The starting design was an antibody Fv, made of a heavy-chain (HC) and a light-chain (LC) variable domain, modelled against a translation elongation factor EFTu/EF1A C-terminal domain-containing protein from Bacillota. Every structure and binding outcome here was predicted by computation, not measured.

Target sequence: MLLLEAEIYLHKPSDSASALKNDLETRHIIRPSINFGNDQLFSGDIWALHQEKMFYRGVNYTVLIKMPTIESEAFESIGRFVRPGNSFRIQTGLRVIGTGTIKDYIYEE

Starting design: VH: QITLKESGPTLVKPTQTLTLTCTVSGFSVKSNDVHWIRQPPGKALEWLGVIEYNGKTEYNAAFMSRLTITKDNSKNQVVLTMNNMDPVDTATYYCARDDDLSRVLDYWGQGTLVTVSS VL: DIQMTQSPSSLSASVGDRVTITCKASQDIHHNLAWYQQKPGKAPKLLIYDADLRKTGVPDRFSGSGYGTDFTFTISSLQPEDIATYFCQQYLSLPITFGQGTKLEIK

Co-folded model of the target and the binder:
Amino acid sequence: MLLLEAEIYLHKPSDSASALKNDLETRHIIRPSINFGNDQLFSGDIWALHQEKMFYRGVNYTVLIKMPTIESEAFESIGRFVRPGNSFRIQTGLRVIGTGTIKDYIYEE
Amino acid sequence: QITLKESGPTLVKPTQTLTLTCTVSGFSVKSNDVHWIRQPPGKALEWLGVIEYNGKTEYNAAFMSRLTITKDNSKNQVVLTMNNMDPVDTATYYCARDDDLSRVLDYWGQGTLVTVSS
Amino acid sequence: DIQMTQSPSSLSASVGDRVTITCKASQDIHHNLAWYQQKPGKAPKLLIYDADLRKTGVPDRFSGSGYGTDFTFTISSLQPEDIATYFCQQYLSLPITFGQGTKLEIK
């Protein structure tokens, strides 16, 4: 399982035609796809770190992303992309809804 | 409360144009995407298309030559138009809203049965 | 287009039985799978989304599992009111596609 600490940014409509139509409530499970740059998509559960009740589009947030489907073989394939300072795309299906930057990570077997 | 309701004719003759209206309440078509789906009797659901909040449309390639989806933001309505109807197009027609993040169809109308017969 | 193959097409079981329905995608759809219940003459009702998340108000006996191409829907203890057709849907990409459905009946 991969755990990310990351800064995320959900696009505003003015940033991208593919932006979400609404801001996200943190009381709901937020499970987009994460693309580290090799077009492999992985499920990630996004959790608020500072008691935010909303993730507004156009605002940066520091979050925890839990990625339980990433096991040792998958992590070896993406390991060069999972480094502090590297960026990733946040997607719903194939639609890009935002970006993130890795701050730290832990891989647990 | 979120609701969708399909309305229009229940009987259409072959070659005629079908027009169905989806009237929604509890959300705005200006801010949400609305899909059309049909189900022939005893058969699987078939996705027809979507009109997005911004007016952009996407159609199933199998139907796109005769399918048009439009909307009226002020009336909170989405309109399906399907040309050149055939008896194989007999089905229950649904409109549905997607969830913004997951794209799952979380609210459906009750559906309207359209019979295409001479 | 992503094809969804569902099995079995029909199923008879007794009250209290564990029921399992499977859905296979023609390509990797990650978690982008939903399960619906449809009773005769009614619109589909969403039960499970994102492969394994229950919609609010759905009884705990309904569950989903899987990732990638192989997905399972389970009713842990069948109840009389669970008579319906169940089907999966992928939403990774357009066109949205559905499994052909599993008609569930009680013996």

Numbering runs sequentially along each chain rather than by an antibody scheme, and residues without an HC or LC label belong to the target.

The HC loops gathered around Lys21, which formed salt bridges with HC Asp33, HC Asp98 and HC Asp100 and lay against HC Tyr53. HC Asp100 also paired with Arg95, while HC Leu101 touched Ile30. The LC surrounded Arg31 with LC His31, LC Asp50, LC Asp52 and LC Leu53. Elsewhere, LC His30 met Leu41, and LC Leu92 rested on Gly93 and Leu94.

## Candidate 1: HC Y53E and LC L53E

With HC Y53E and LC L53E, the binder was expected to bind far less tightly than the starting design. HC Tyr53 had leaned on Lys21, and LC Leu53 on Ile29 and Arg31, but the variant could not be placed reliably. Glutamate might seem a natural partner for lysine or arginine, yet both also have hydrocarbon stems, and losing nonpolar contact may have outweighed any attraction between charges. Neither substitution was tested alone.

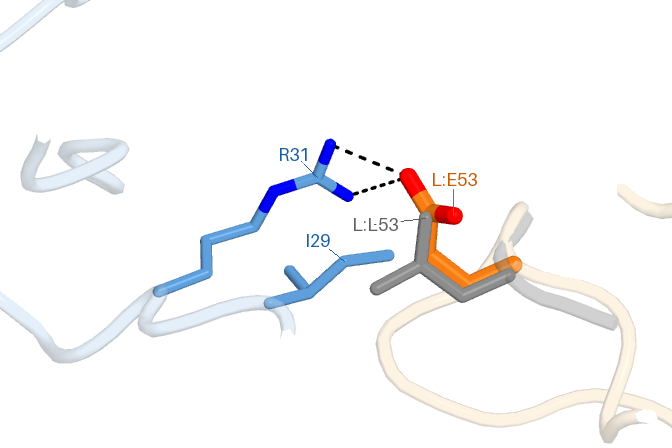
LC L53E beside target Ile29 and Arg31, with the old side chain gray, the new one orange and the target's residues blue. Throughout, dashed lines are the polar contacts of just the one model drawn; the discussion ignores those that don't recur across predictions.

## Candidate 2: HC Y53S

Predicted engagement of the target by the HC Y53S variant intensified. Serine kept the contact that tyrosine had made with Lys21 from CDR-H2, although the salt bridge between HC Asp98 and that lysine disappeared. The ring was evidently dispensable, and a smaller side chain may have eased crowding, but the contacts alone did not explain the gain. This candidate became the working design.

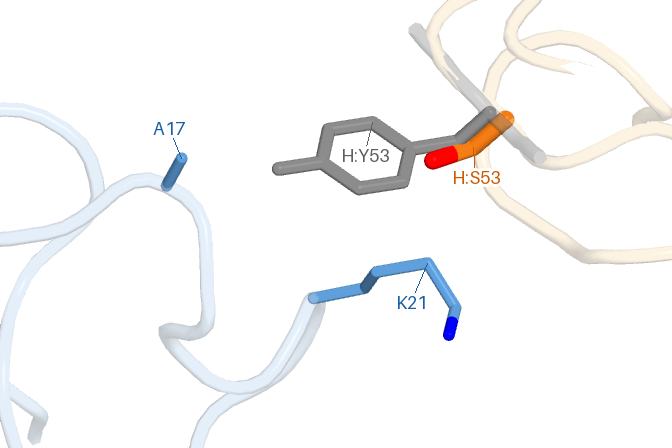
HC Y53S with target Ala17 and Lys21.

## Candidate 3: HC N32A

As for HC N32A, the modelled binder ended up binding about as well as before. Asparagine and alanine each only grazed Lys21 from CDR-H1, suggesting that the amide contributed little. The working design stayed as it was.

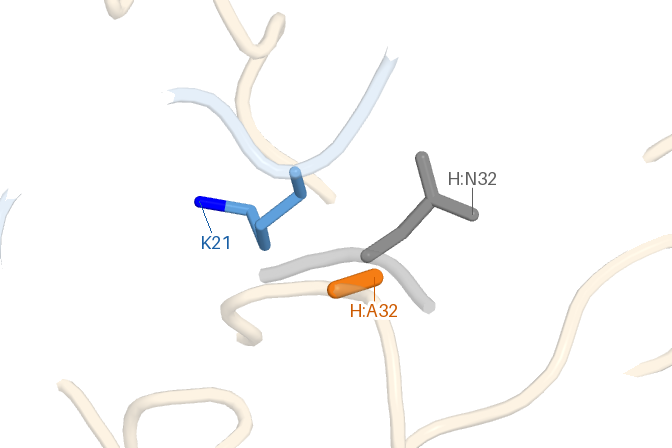
HC N32A near target Lys21.

## Candidate 4: HC D33W and LC H31L

Once HC D33W and LC H31L were introduced, binding was expected to fall far below that of the working design. HC Asp33 had paired with Lys21, while LC His31 had lain against Arg31 and Ser43, hydrogen-bonding to the serine and to the arginine's backbone. No dependable arrangement emerged for the variant. Tryptophan carries no charge and leucine's side chain forms no hydrogen bonds, so either replacement could have removed a polar anchor.

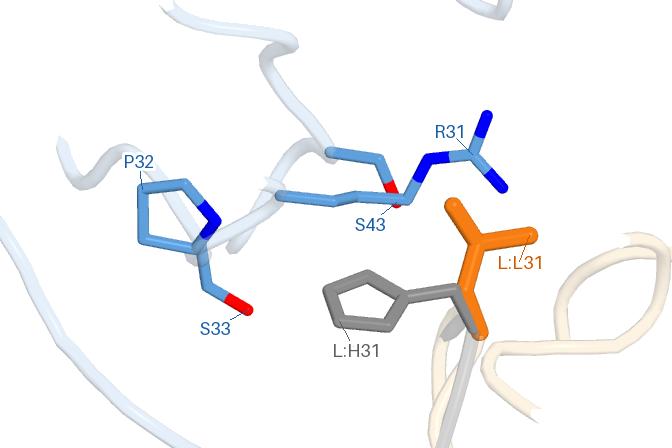
LC H31L laid onto the earlier design's pose, with target Arg31, Pro32, Ser33 and Ser43.

## Candidate 5: HC D33Y and LC D50W

Computed binding strength for the variant with HC D33Y and LC D50W was far lower than for the working design. The carboxylate that HC Asp33 offered Lys21 was again gone, and a large ring replaced LC Asp50, which had made a backbone hydrogen bond with Arg31. The variant's position was uncertain. Exchanging acids for bulky aromatics beside basic residues plausibly harmed both charge pairing and fit.

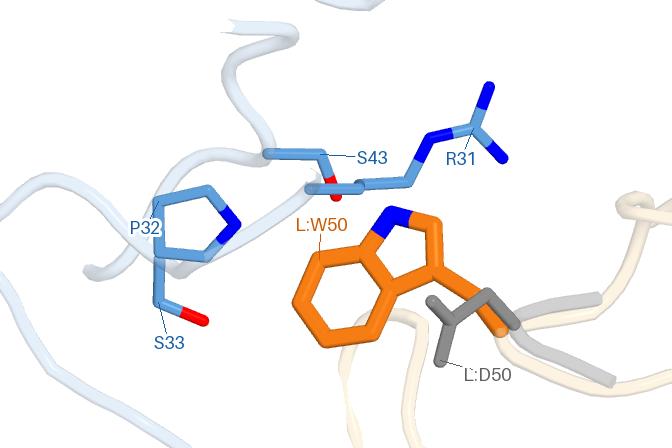
LC D50W laid onto the earlier design's pose, with target Arg31, Pro32, Ser33 and Ser43.

## Candidate 6: HC S31N and HC N32A

Together, HC S31N and HC N32A were predicted to make the binder bind the target better. HC Ser31 had brushed Lys21 and Asn22, whereas the new asparagine brushed only Lys21, and HC position 32 remained at the fringe of that lysine. Since HC N32A alone had been neutral, the gain appeared to require HC S31N, by itself or with the alanine. These faint contacts did not reveal why. Both substitutions joined the working design.

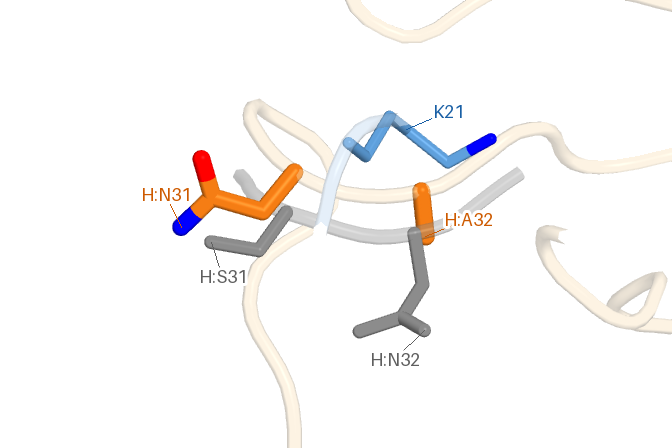
HC S31N and HC N32A near target Lys21.

## Candidate 7: HC D33R and HC S102G

With HC D33R and HC S102G, the binder was expected to bind much less tightly, and it found no convincing place on the target. Arginine put a positive charge where aspartate had paired with Lys21, probably turning attraction into repulsion. HC Ser102 had only skimmed Thr92, but glycine could have loosened CDR-H3, so the loss could not be assigned to charge reversal alone.

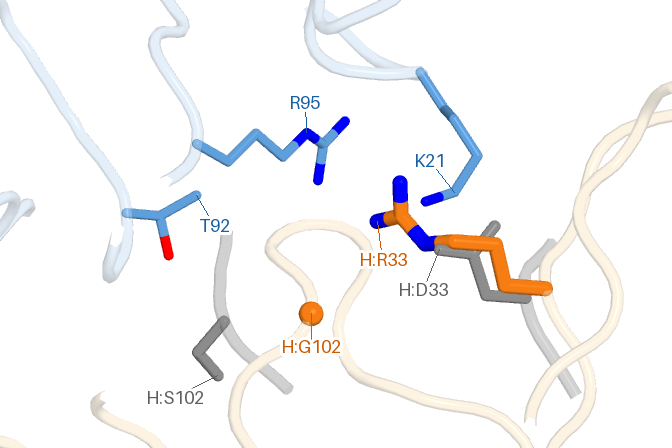
HC D33R and HC S102G laid onto the earlier design's pose, with target Lys21, Thr92 and Arg95.

## Candidate 8: HC L101N

Modelled engagement of the target by the HC L101N variant waned sharply. In the working design, this CDR-H3 leucine made a backbone hydrogen bond with Thr92. With asparagine, the binder sat differently, and the residue made only a glancing contact with Asn22. Asparagine has the same backbone, so the nonpolar side chain had presumably helped to hold the loop in place.

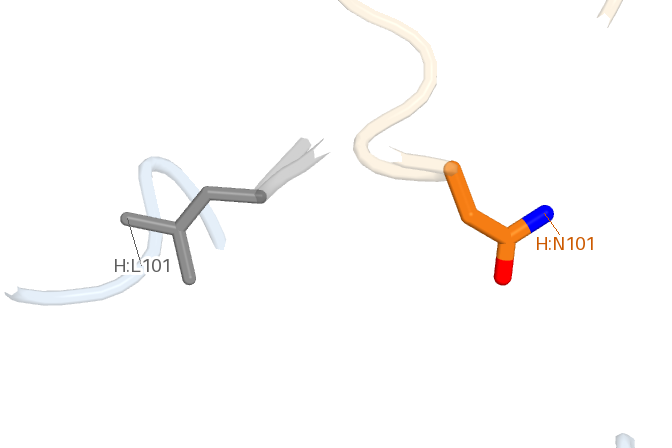
HC L101N with the old binder laid onto the new pose and no target residue close enough to be drawn.

## Candidate 9: LC H31N and LC L53N

As for LC H31N with LC L53N, the prediction was that the binder ended up binding far worse. Both original residues bordered Arg31, the histidine also bonding to Ser43 and the leucine covering Ile29. The new contacts could not be established. Asparagine can form hydrogen bonds, but it may have lacked the reach of the histidine ring, the nonpolar surface of leucine, or both.

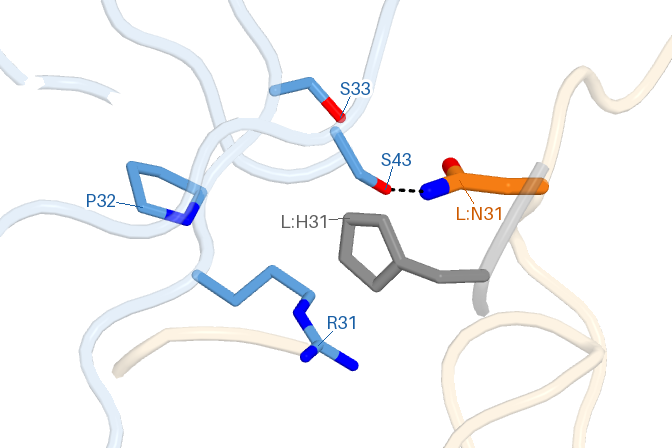
LC H31N with target Arg31, Pro32, Ser33 and Ser43.

## Candidate 10: HC S102A and LC S93H

Once HC S102A and LC S93H were in place, binding was expected to decrease greatly relative to the working design. Both serines had been marginal contacts, whereas HC Ala102 made a backbone hydrogen bond with Thr92 and LC His93 settled against Leu94. CDR-L1, however, changed partners. LC His30 gained contact with Gln40 but lost its hydrogen bond to the Leu41 backbone, and LC His31 let go of Arg31 while picking up Ser33 and Leu41. The local gains seemed to have cost more valuable interactions elsewhere.

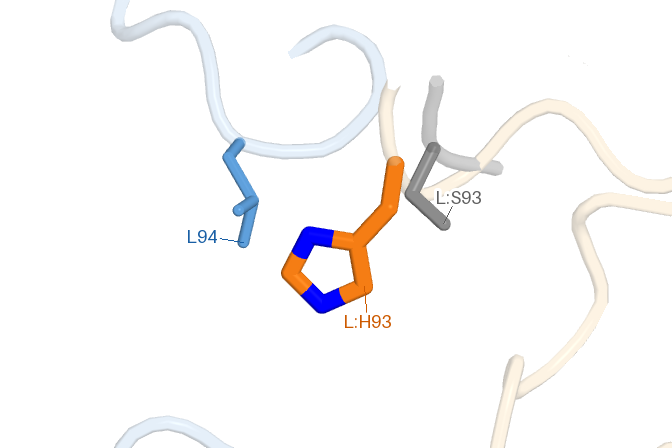
LC S93H beside target Leu94.

## Candidate 11: LC L53W and LC L92H

Predicted binding strength for the variant with LC L53W and LC L92H was much lower than for the working design. LC Leu53 had fitted against Ile29 and Arg31, and LC Leu92 against Gly93. Tryptophan may have been too large or histidine too polar, but without a trustworthy model of the complex the cause stayed open.

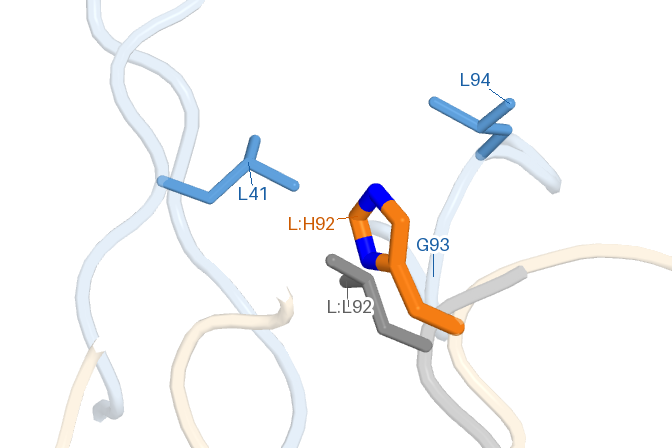
LC L92H with target Leu41, Gly93 and Leu94.

## Candidate 12: LC L92F and LC S93G

LC L92F and LC S93G were computed to make the binder bind the target worse. In CDR-L3, phenylalanine extended leucine's contact with Gly93 to Leu41 and Leu94, while glycine gave up serine's light touch on Leu94. The broader contact did not account for the decline. An awkward fit of the ring or a more flexible loop might have been responsible.

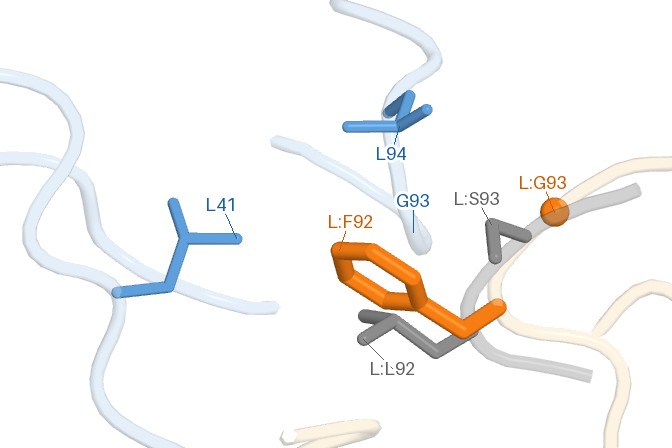
LC L92F and LC S93G with target Leu41, Gly93 and Leu94.

## Candidate 13: HC L101F and LC H30Y

With HC L101F and LC H30Y, the binder was expected to bind more tightly. HC Phe101 retained the backbone hydrogen bond with Thr92 and now nestled among Leu20, Leu24, Ile30, Arg31, Pro32 and Ile97. LC Tyr30 stayed against Leu41 without the hydrogen bond that histidine had made to its backbone. Filling a largely hydrophobic pocket was the likelier source of the gain, although the substitutions were never separated. Both entered the working design.

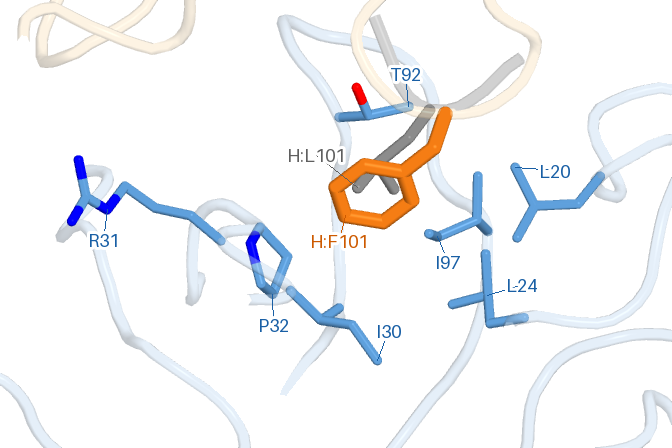
HC L101F with target Leu20, Leu24, Ile30, Arg31, Pro32, Thr92 and Ile97.

## Candidate 14: HC F101D

Predicted engagement of the target by the HC F101D variant fell steeply, and no credible binding arrangement remained. Aspartate removed the ring from its leucine and isoleucine neighbours and offered a charge that would be costly to bury there. Like the earlier asparagine, it pointed to a need for a hydrophobic side chain at this position.

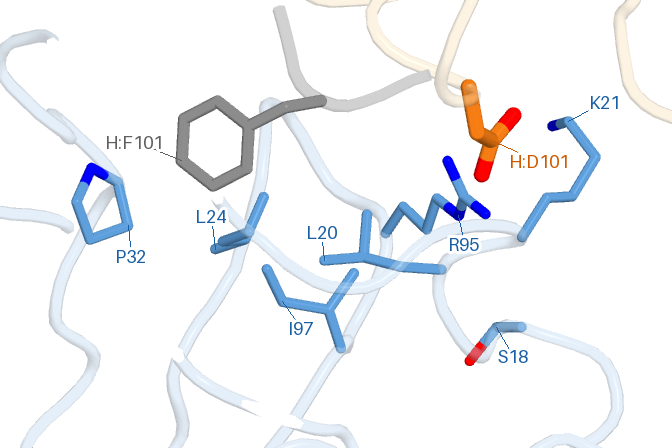
HC F101D laid onto the earlier design's pose, with target residues including Leu20, Leu24, Pro32 and Ile97.

## Candidate 15: HC S102N and LC T56V

As for HC S102N with LC T56V, the binder was predicted to end up binding about as well as before. HC Ser102 had only just reached Thr92, as LC Thr56 had His28, and neither replacement kept a consistent contact. Both side chains appeared peripheral, and neither substitution was retained.

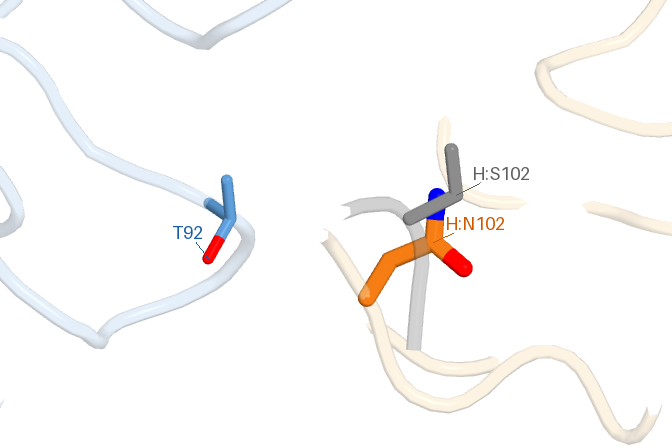
HC S102N near target Thr92.

## The final design and the target's preferences

The best design was candidate 13, which carried HC S31N, HC N32A, HC Y53S, HC L101F and LC H30Y. It was predicted to bind far better than the starting design, and its interface was modelled with confidence.

Final design: VH: QITLKESGPTLVKPTQTLTLTCTVSGFSVKNADVHWIRQPPGKALEWLGVIESNGKTEYNAAFMSRLTITKDNSKNQVVLTMNNMDPVDTATYYCARDDDFSRVLDYWGQGTLVTVSS VL: DIQMTQSPSSLSASVGDRVTITCKASQDIYHNLAWYQQKPGKAPKLLIYDADLRKTGVPDRFSGSGYGTDFTFTISSLQPEDIATYFCQQYLSLPITFGQGTKLEIK

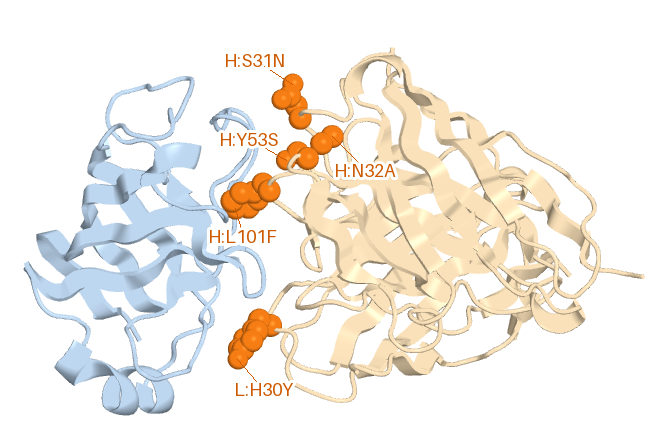
The whole final complex, with the target pale blue, the binder pale orange and the side chains that differ from the start as orange spheres.

The predictions favored a hydrophobic side chain at HC 101, with phenylalanine reaching the pocket lined by Leu20, Leu24, Ile30, Pro32 and Ile97. Around it, acids met the target's basic residues: HC Asp33 and HC Asp100 at Lys21, HC Asp100 at Arg95, and LC Asp52 at Arg31. Of these acids, only HC Asp33 was varied. The favored LC kept histidine at 31 for hydrogen bonding, aspartate at 50 beside Arg31, and leucines at 53 and 92 for compact nonpolar contact. Near Lys21, serine was preferred to tyrosine at HC 53, and asparagine at HC 31 was favored alongside alanine at HC 32.

The clearest thing to avoid was a small polar or acidic residue at HC 101. Candidates that replaced HC Asp33 or disturbed the LC residues around Arg31 also fared consistently badly in the predictions, although that evidence came entirely from paired substitutions.